# Changing a minibinder against PemK, one design at a time

The target is the growth inhibitor PemK from Rhizobiaceae.

Target sequence: MIRIERGSIYTVTAKGAYTGKPRPAIVLQTADLRLESIIVLPLTTDSVEESIVRVGIPPSASNGLRILSYAMCDKISTVPVANLKEKIGRIDDLELKKIEAALLTVLGFSD

Starting minibinder sequence: MSKEFTEEELRRGIEDARERLIRGLETGKRNPIAIRWARIVIAQYERSGNEEFEPEIAELRELLRRLLA

The predicted pose of the binder on its target:
């Protein structure tokens, strides 16, 4: 019955039978929906200078990241809630607002 | 984006918008995500009634004009 809030960062197991390397991801889905699946945005530490679709997230005590990470705004995915393993932390409101603005652009919403 | 920015969020948002727009001018690349973010920040400033950041916002408007020219 744990409420999973937007902006929370969880480790997420890869596809299939929960095998593969866990990857941190930001929860995008409103906690007001109680579905068996949840929409997430994966994070990467791969350095990509000038990446148009990546939003940088510096590490902080609240977000729990250890190094500069990037939200991959072109890789929105849906995963089973059971695939969310450990909560790492939560991004702050400005970081979430920046990601939301990027997603609106990626999804083609007009200004 | 219905929530108003706090003063600290305005300051941080302005700094980020400035950096991203300057990067676009330096590289010659028109980044639509950076442009949208700058417009959001300017609109939030205008709604705030706060005049503290007027010079910074004027700079953002000029950077946008140059990038979109």

All structures here are models, and each change's effect on binding was computed rather than measured.

## Design 1: T27R

T27R was predicted to be neutral. Thr27, in the binder's first helix, had no steady contact with PemK, whereas arginine formed a salt bridge with target Glu50. Binder Arg23 already paired with that glutamate, so a second positive charge may have added little. The starting design remained the current lead.

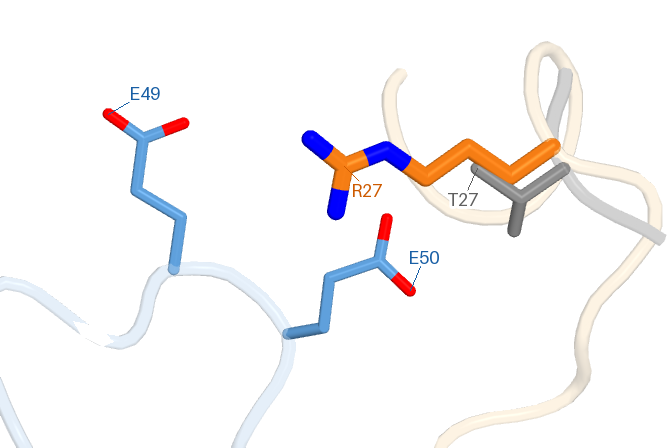
T27R near target Glu49 and Glu50, with the old side chain in gray, the new one in orange and target residues in blue. Throughout, dashed lines are the polar contacts of just the one model drawn; a bond that most other predictions lack is treated as absent in the text.

## Design 2: N31L

The prediction for N31L was strongly deleterious. Asn31, in the loop just before the binder's second helix, had packed against target Ile52. Leucine might seem a natural partner for isoleucine, but the variant could not be placed reliably on PemK. An asparagine preceding a helix often caps it with hydrogen bonds, which leucine's side chain cannot make, so the cost may have been structural.

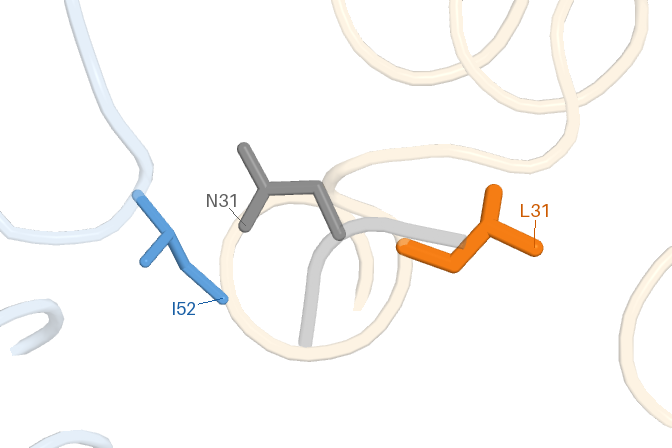
N31L beside target Ile52.

## Design 3: R12I/D16E/I33F

R12I/D16E/I33F was predicted to be deleterious and left the binding mode uncertain. In the binder's first helix, Arg12 had paired with target Asp92 and packed on Leu94, while Asp16 had paired with target Lys98. Ile33, in the second helix, had rested against target Val53, Ala102 and Thr105. Losing arginine's charge, lengthening the acid or crowding in a ring could each have contributed.

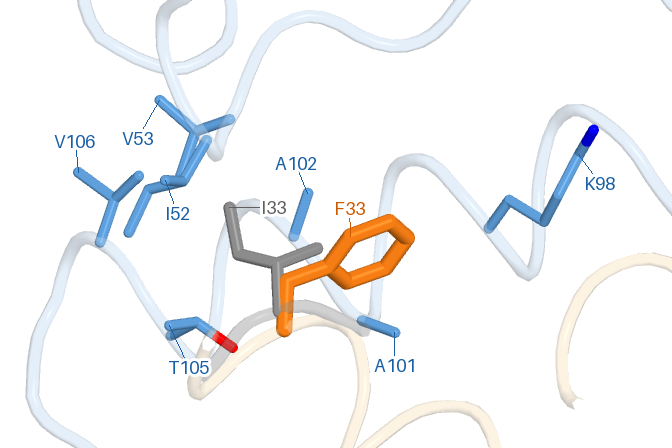
I33F among target Ile52, Val53, Ala102 and Thr105.

## Design 4: N31M/P32H/I33Y

Together, N31M/P32H/I33Y were predicted to be strongly deleterious. These consecutive binder residues had covered a mostly nonpolar target patch formed by Ile52, Val53, Ala102 and Thr105, with Pro32 touching Ile52 and Thr105. No dependable complex emerged. Larger side chains may have overfilled the patch, and proline's suitability for the start of a helix was also lost.

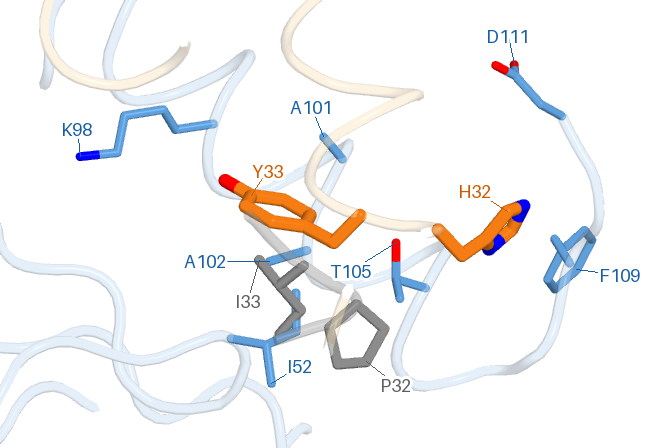
I33Y and P32H near target Ile52, Ala102 and Thr105.

## Design 5: M1Y/D16R/W37Y

M1Y/D16R/W37Y also had a strongly deleterious predicted effect, with no trustworthy pose. Binder Met1 had touched target Lys97 and Glu100, and Trp37, in the second helix, had lain across target Leu94, Lys97 and Lys98. Tyrosine offers less surface than tryptophan for the lysines' hydrocarbon stems, and arginine at position 16 would face a like charge in Lys98. Both are plausible costs, though neither was tested alone.

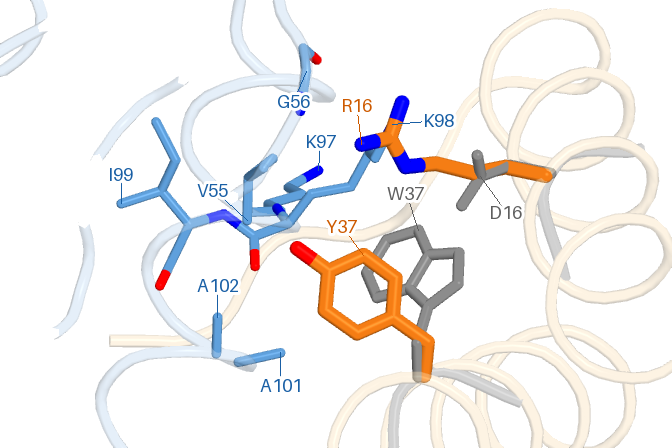
W37Y and D16R near target Lys97 and Lys98, with the variant laid onto the earlier design's pose.

## Design 6: G13L

On its own, G13L was predicted to be strongly deleterious. Gly13, in the binder's first helix, had only grazed target Leu94, and with leucine there the binder's position became uncertain. The apparent gap probably had no room for a bulky side chain.

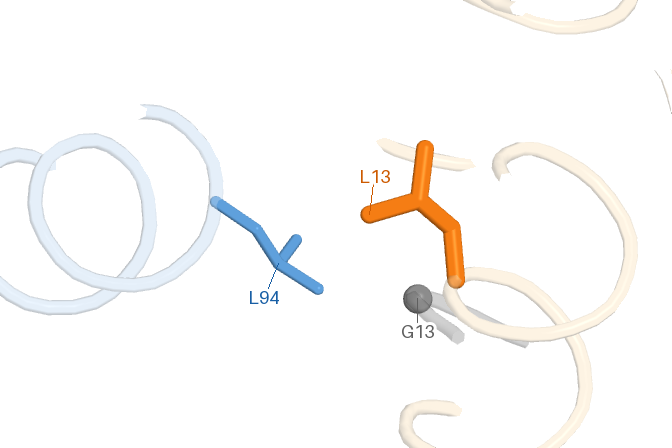
G13L next to target Leu94.

## Design 7: F5W/D16S/I33L

A strongly deleterious result was predicted for F5W/D16S/I33L. Phe5, in the binder's N-terminal loop, had packed against target Leu94 and Lys97. The changes enlarged that ring, removed a charge facing target Lys98 and moved the branch point of the side chain at position 33. Without a credible model of the complex, their effects could not be separated.

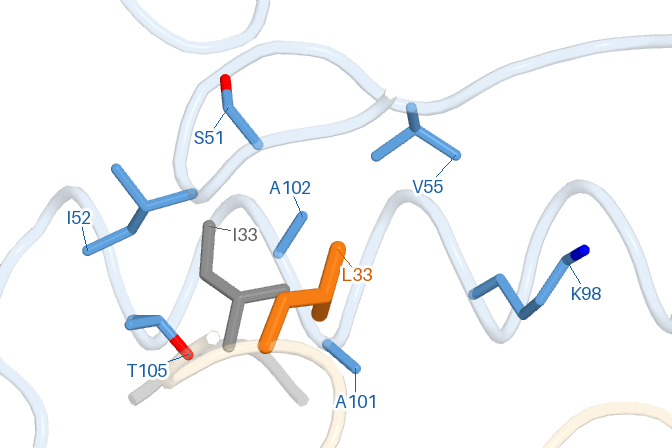
I33L near target Ile52, Ala102 and Thr105.

## Design 8: K3I/N31D/R36H

K3I/N31D/R36H was predicted to be deleterious, and its placement was unresolved. Binder Lys3 had only brushed target Lys97, and aspartate kept roughly the shape of Asn31 while adding charge. Arg36, in the binder's second helix, had been heavily involved: it packed on target Ala101 and Leu104, hydrogen-bonded to Thr105 and the Phe109 backbone, and formed a salt bridge with Asp111. Histidine, shorter and mostly uncharged, seemed unlikely to do all this.

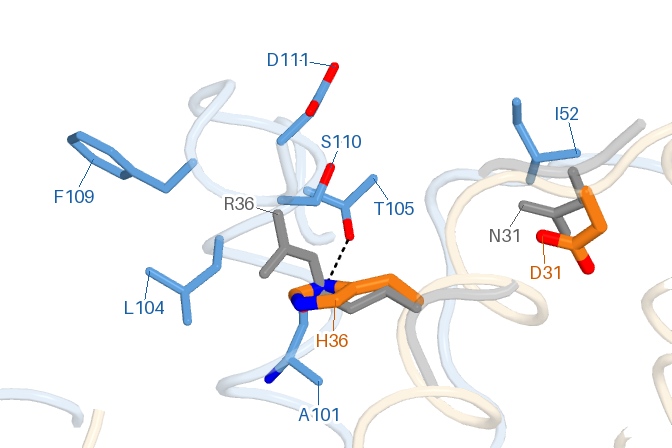
R36H and N31D with target Ile52, Thr105, Phe109 and Asp111.

## Design 9: M1N/R23K/R36Y

The combination M1N/R23K/R36Y was predicted to be strongly deleterious. Again no reliable pose was found. Asparagine made the binder's first residue polar, and lysine preserved the charge facing target Glu50. Tyrosine could not replace the salt bridge from binder Arg36 to target Asp111, making it a likely but unproven culprit.

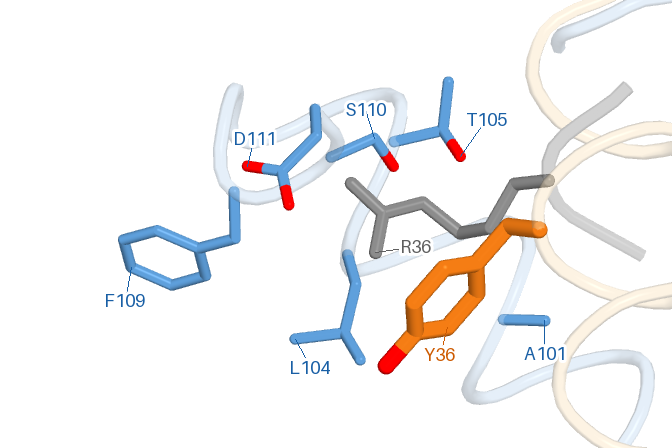
R36Y near target Leu104, Thr105, Phe109 and Asp111.

## Design 10: I33V

I33V was predicted to be neutral and was not kept. The smaller valine lost contact with target Val53 but still packed on Ala102 and Thr105. This suggested that a compact, beta-branched side chain covering those two helix residues was sufficient.

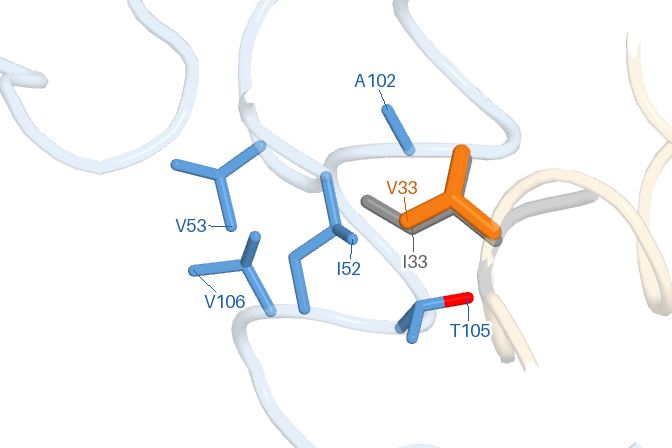
I33V beside target Val53, Ala102 and Thr105.

## Design 11: R20D

R20D was predicted to be strongly beneficial. Arg20, in the binder's first helix, had made no lasting target contact. Aspartate formed a salt bridge with target Lys98, which also paired with binder Asp16 one helical turn away. The reversal probably helped both by adding an attraction and by removing a positive charge near the lysine. This design became the current lead.

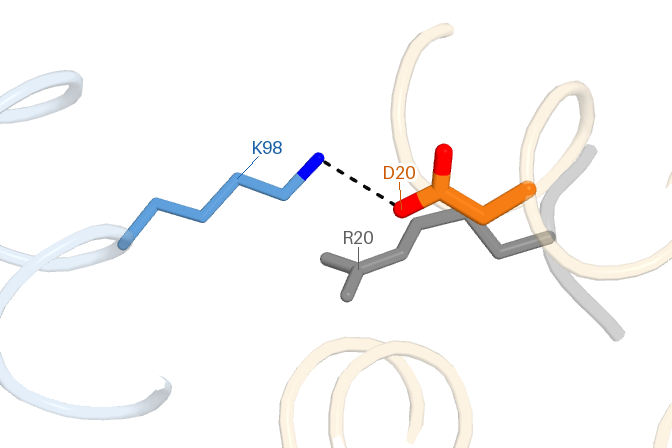
R20D and target Lys98.

## Design 12: E9R

Added to the current lead, E9R was predicted to be deleterious. Glu9, in the binder's first helix, had sat close to the like charge of target Asp93 while packing on Leu94. Arginine made a salt bridge with Asp93 but gave up the Leu94 contact. That packing may have mattered more than the new pair, or the positive charge may have been unwelcome near target Lys97.

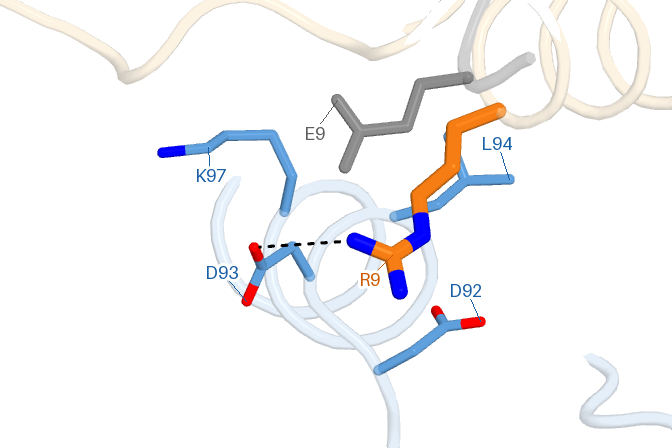
E9R among target Asp92, Asp93, Leu94 and Lys97.

## Design 13: R36L

The single change R36L was predicted to be strongly deleterious. Leucine touched target Ala101 and Ser110 but lost the Leu104 contact, the hydrogen bonds to Thr105 and Phe109, and the salt bridge to Asp111. Binder Arg39 lost its own bridge to Asp111 too. As designs 8 and 9 had hinted, this site appeared to need arginine's long stem and charged tip.

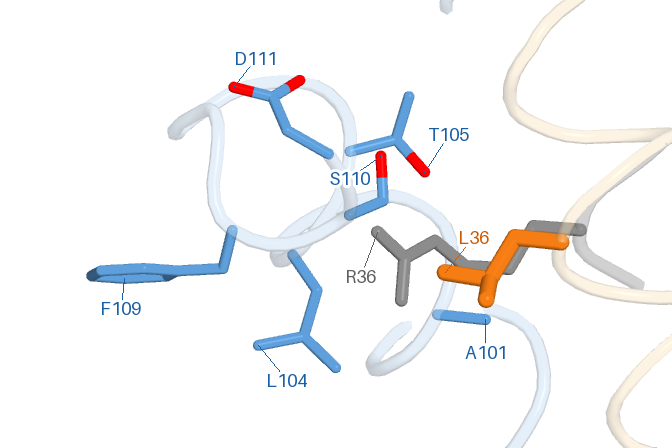
R36L near target Ala101, Thr105, Ser110 and Asp111.

## Design 14: T6S/E9R/I33V

For T6S/E9R/I33V, the predicted effect was deleterious. Binder position 6 made no steady contact as threonine or serine. Arg9 again traded packing on target Leu94 for a bridge to Asp93, and Val33 again fell short of target Val53. Given the earlier single changes, E9R was the likeliest cause.

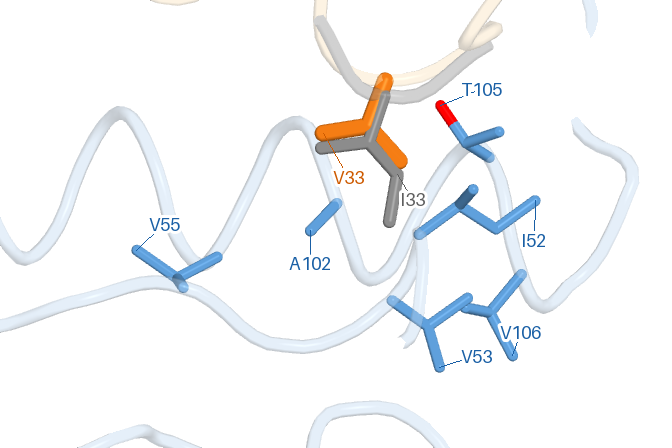
I33V with target Ile52, Val53, Ala102 and Thr105.

## Design 15: F5Y/D20L/I33N

F5Y/D20L/I33N was predicted to be strongly deleterious and yielded no convincing complex. Leucine removed the charge that binder Asp20 offered target Lys98. The other changes added polar groups where the binder had packed against target Leu94 and Ala102, so any of the three could have hurt.

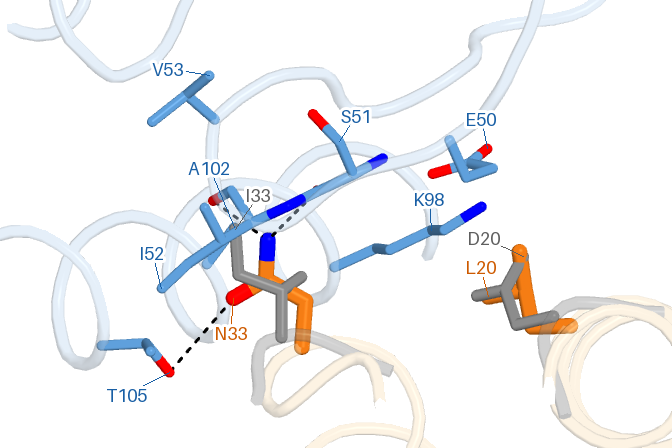
I33N and D20L near target Val53, Lys98, Ala102 and Thr105.

## Design 16: D16N/P32V/R39L

The calculations rated D16N/P32V/R39L strongly deleterious, with the pose left in doubt. Binder Asp16 had paired with target Lys98, and Arg39, in the second helix, with target Asp111. Removing both charges may have been costly, as may replacing the proline that rested on target Thr105.

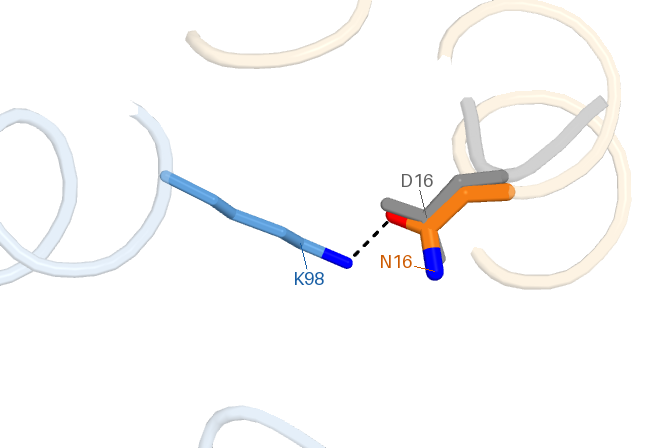
D16N facing target Lys98.

## Design 17: M1S/T27R/I40V

M1S/T27R/I40V was predicted to be beneficial. Binder Met1 had no steady contact in the current lead, and serine made none either. Position 40, in the second helix, only skimmed target Ala101 as isoleucine or valine. Arg27 gained a salt bridge with target Glu50, but T27R alone had been neutral in the starting design, so the contacts did not fully explain the gain. All three changes were carried into the current lead.

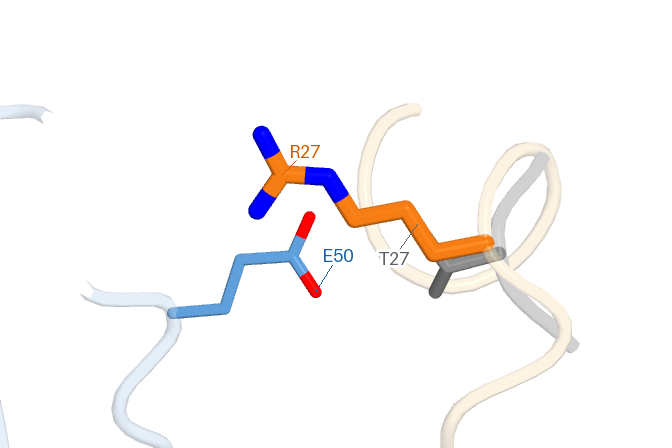
T27R opposite target Glu50.

## Design 18: I33V

In this background, I33V was again predicted to be neutral. Valine kept target Ala102 and Thr105 and lost Val53, while binder Glu9 slipped off target Leu94. That the latter loss was tolerated suggested that packing alone did not account for the E9R result. The current lead was retained.

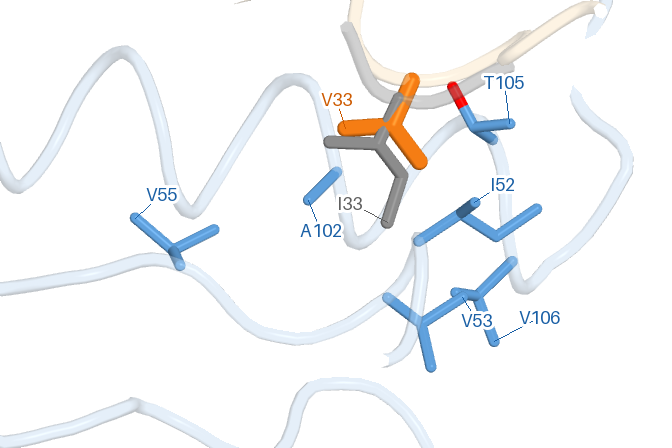
I33V near target Val53, Ala102 and Thr105.

## The best design and what PemK favors

Design 17, carrying M1S/R20D/T27R/I40V, was the best overall. It had a confidently modelled interface and was predicted to bind far better than the starting design.

Its sequence: SSKEFTEEELRRGIEDAREDLIRGLERGKRNPIAIRWARVVIAQYERSGNEEFEPEIAELRELLRRLLA

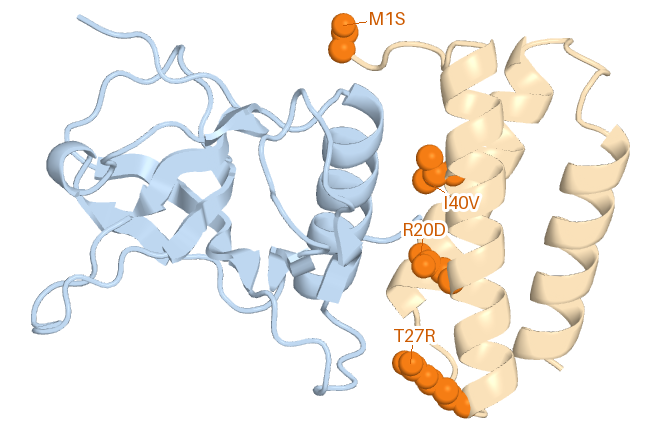
The whole final complex, with PemK in pale blue, the binder in pale orange and the side chains that differ from the start as orange spheres.

The predictions favored acidic binder residues facing target Lys98, most clearly Asp20, alongside Asp16. They also favored arginine at binder position 36, packing along the target helix and reaching the backbone of Phe109 and Ser110 and the charge of Asp111, with Arg39 in support. Further salt bridges in the best model joined binder Lys3, Arg12 and Arg27 to target Asp93, Asp92 and Glu50, respectively, though their individual value was not established.

Nonpolar contact came from binder Phe5 and Trp37 over target Leu94 and Lys97, and from Pro32 and position 33 against target Thr105. Isoleucine or valine suited position 33. Phe5, Pro32 and Trp37 were changed only in combinations, so the case for keeping them was less direct.

The predictions argued against bulk at binder Gly13, leucine in place of Asn31 or Arg36, and arginine at position 9, even though that arginine made a new salt bridge.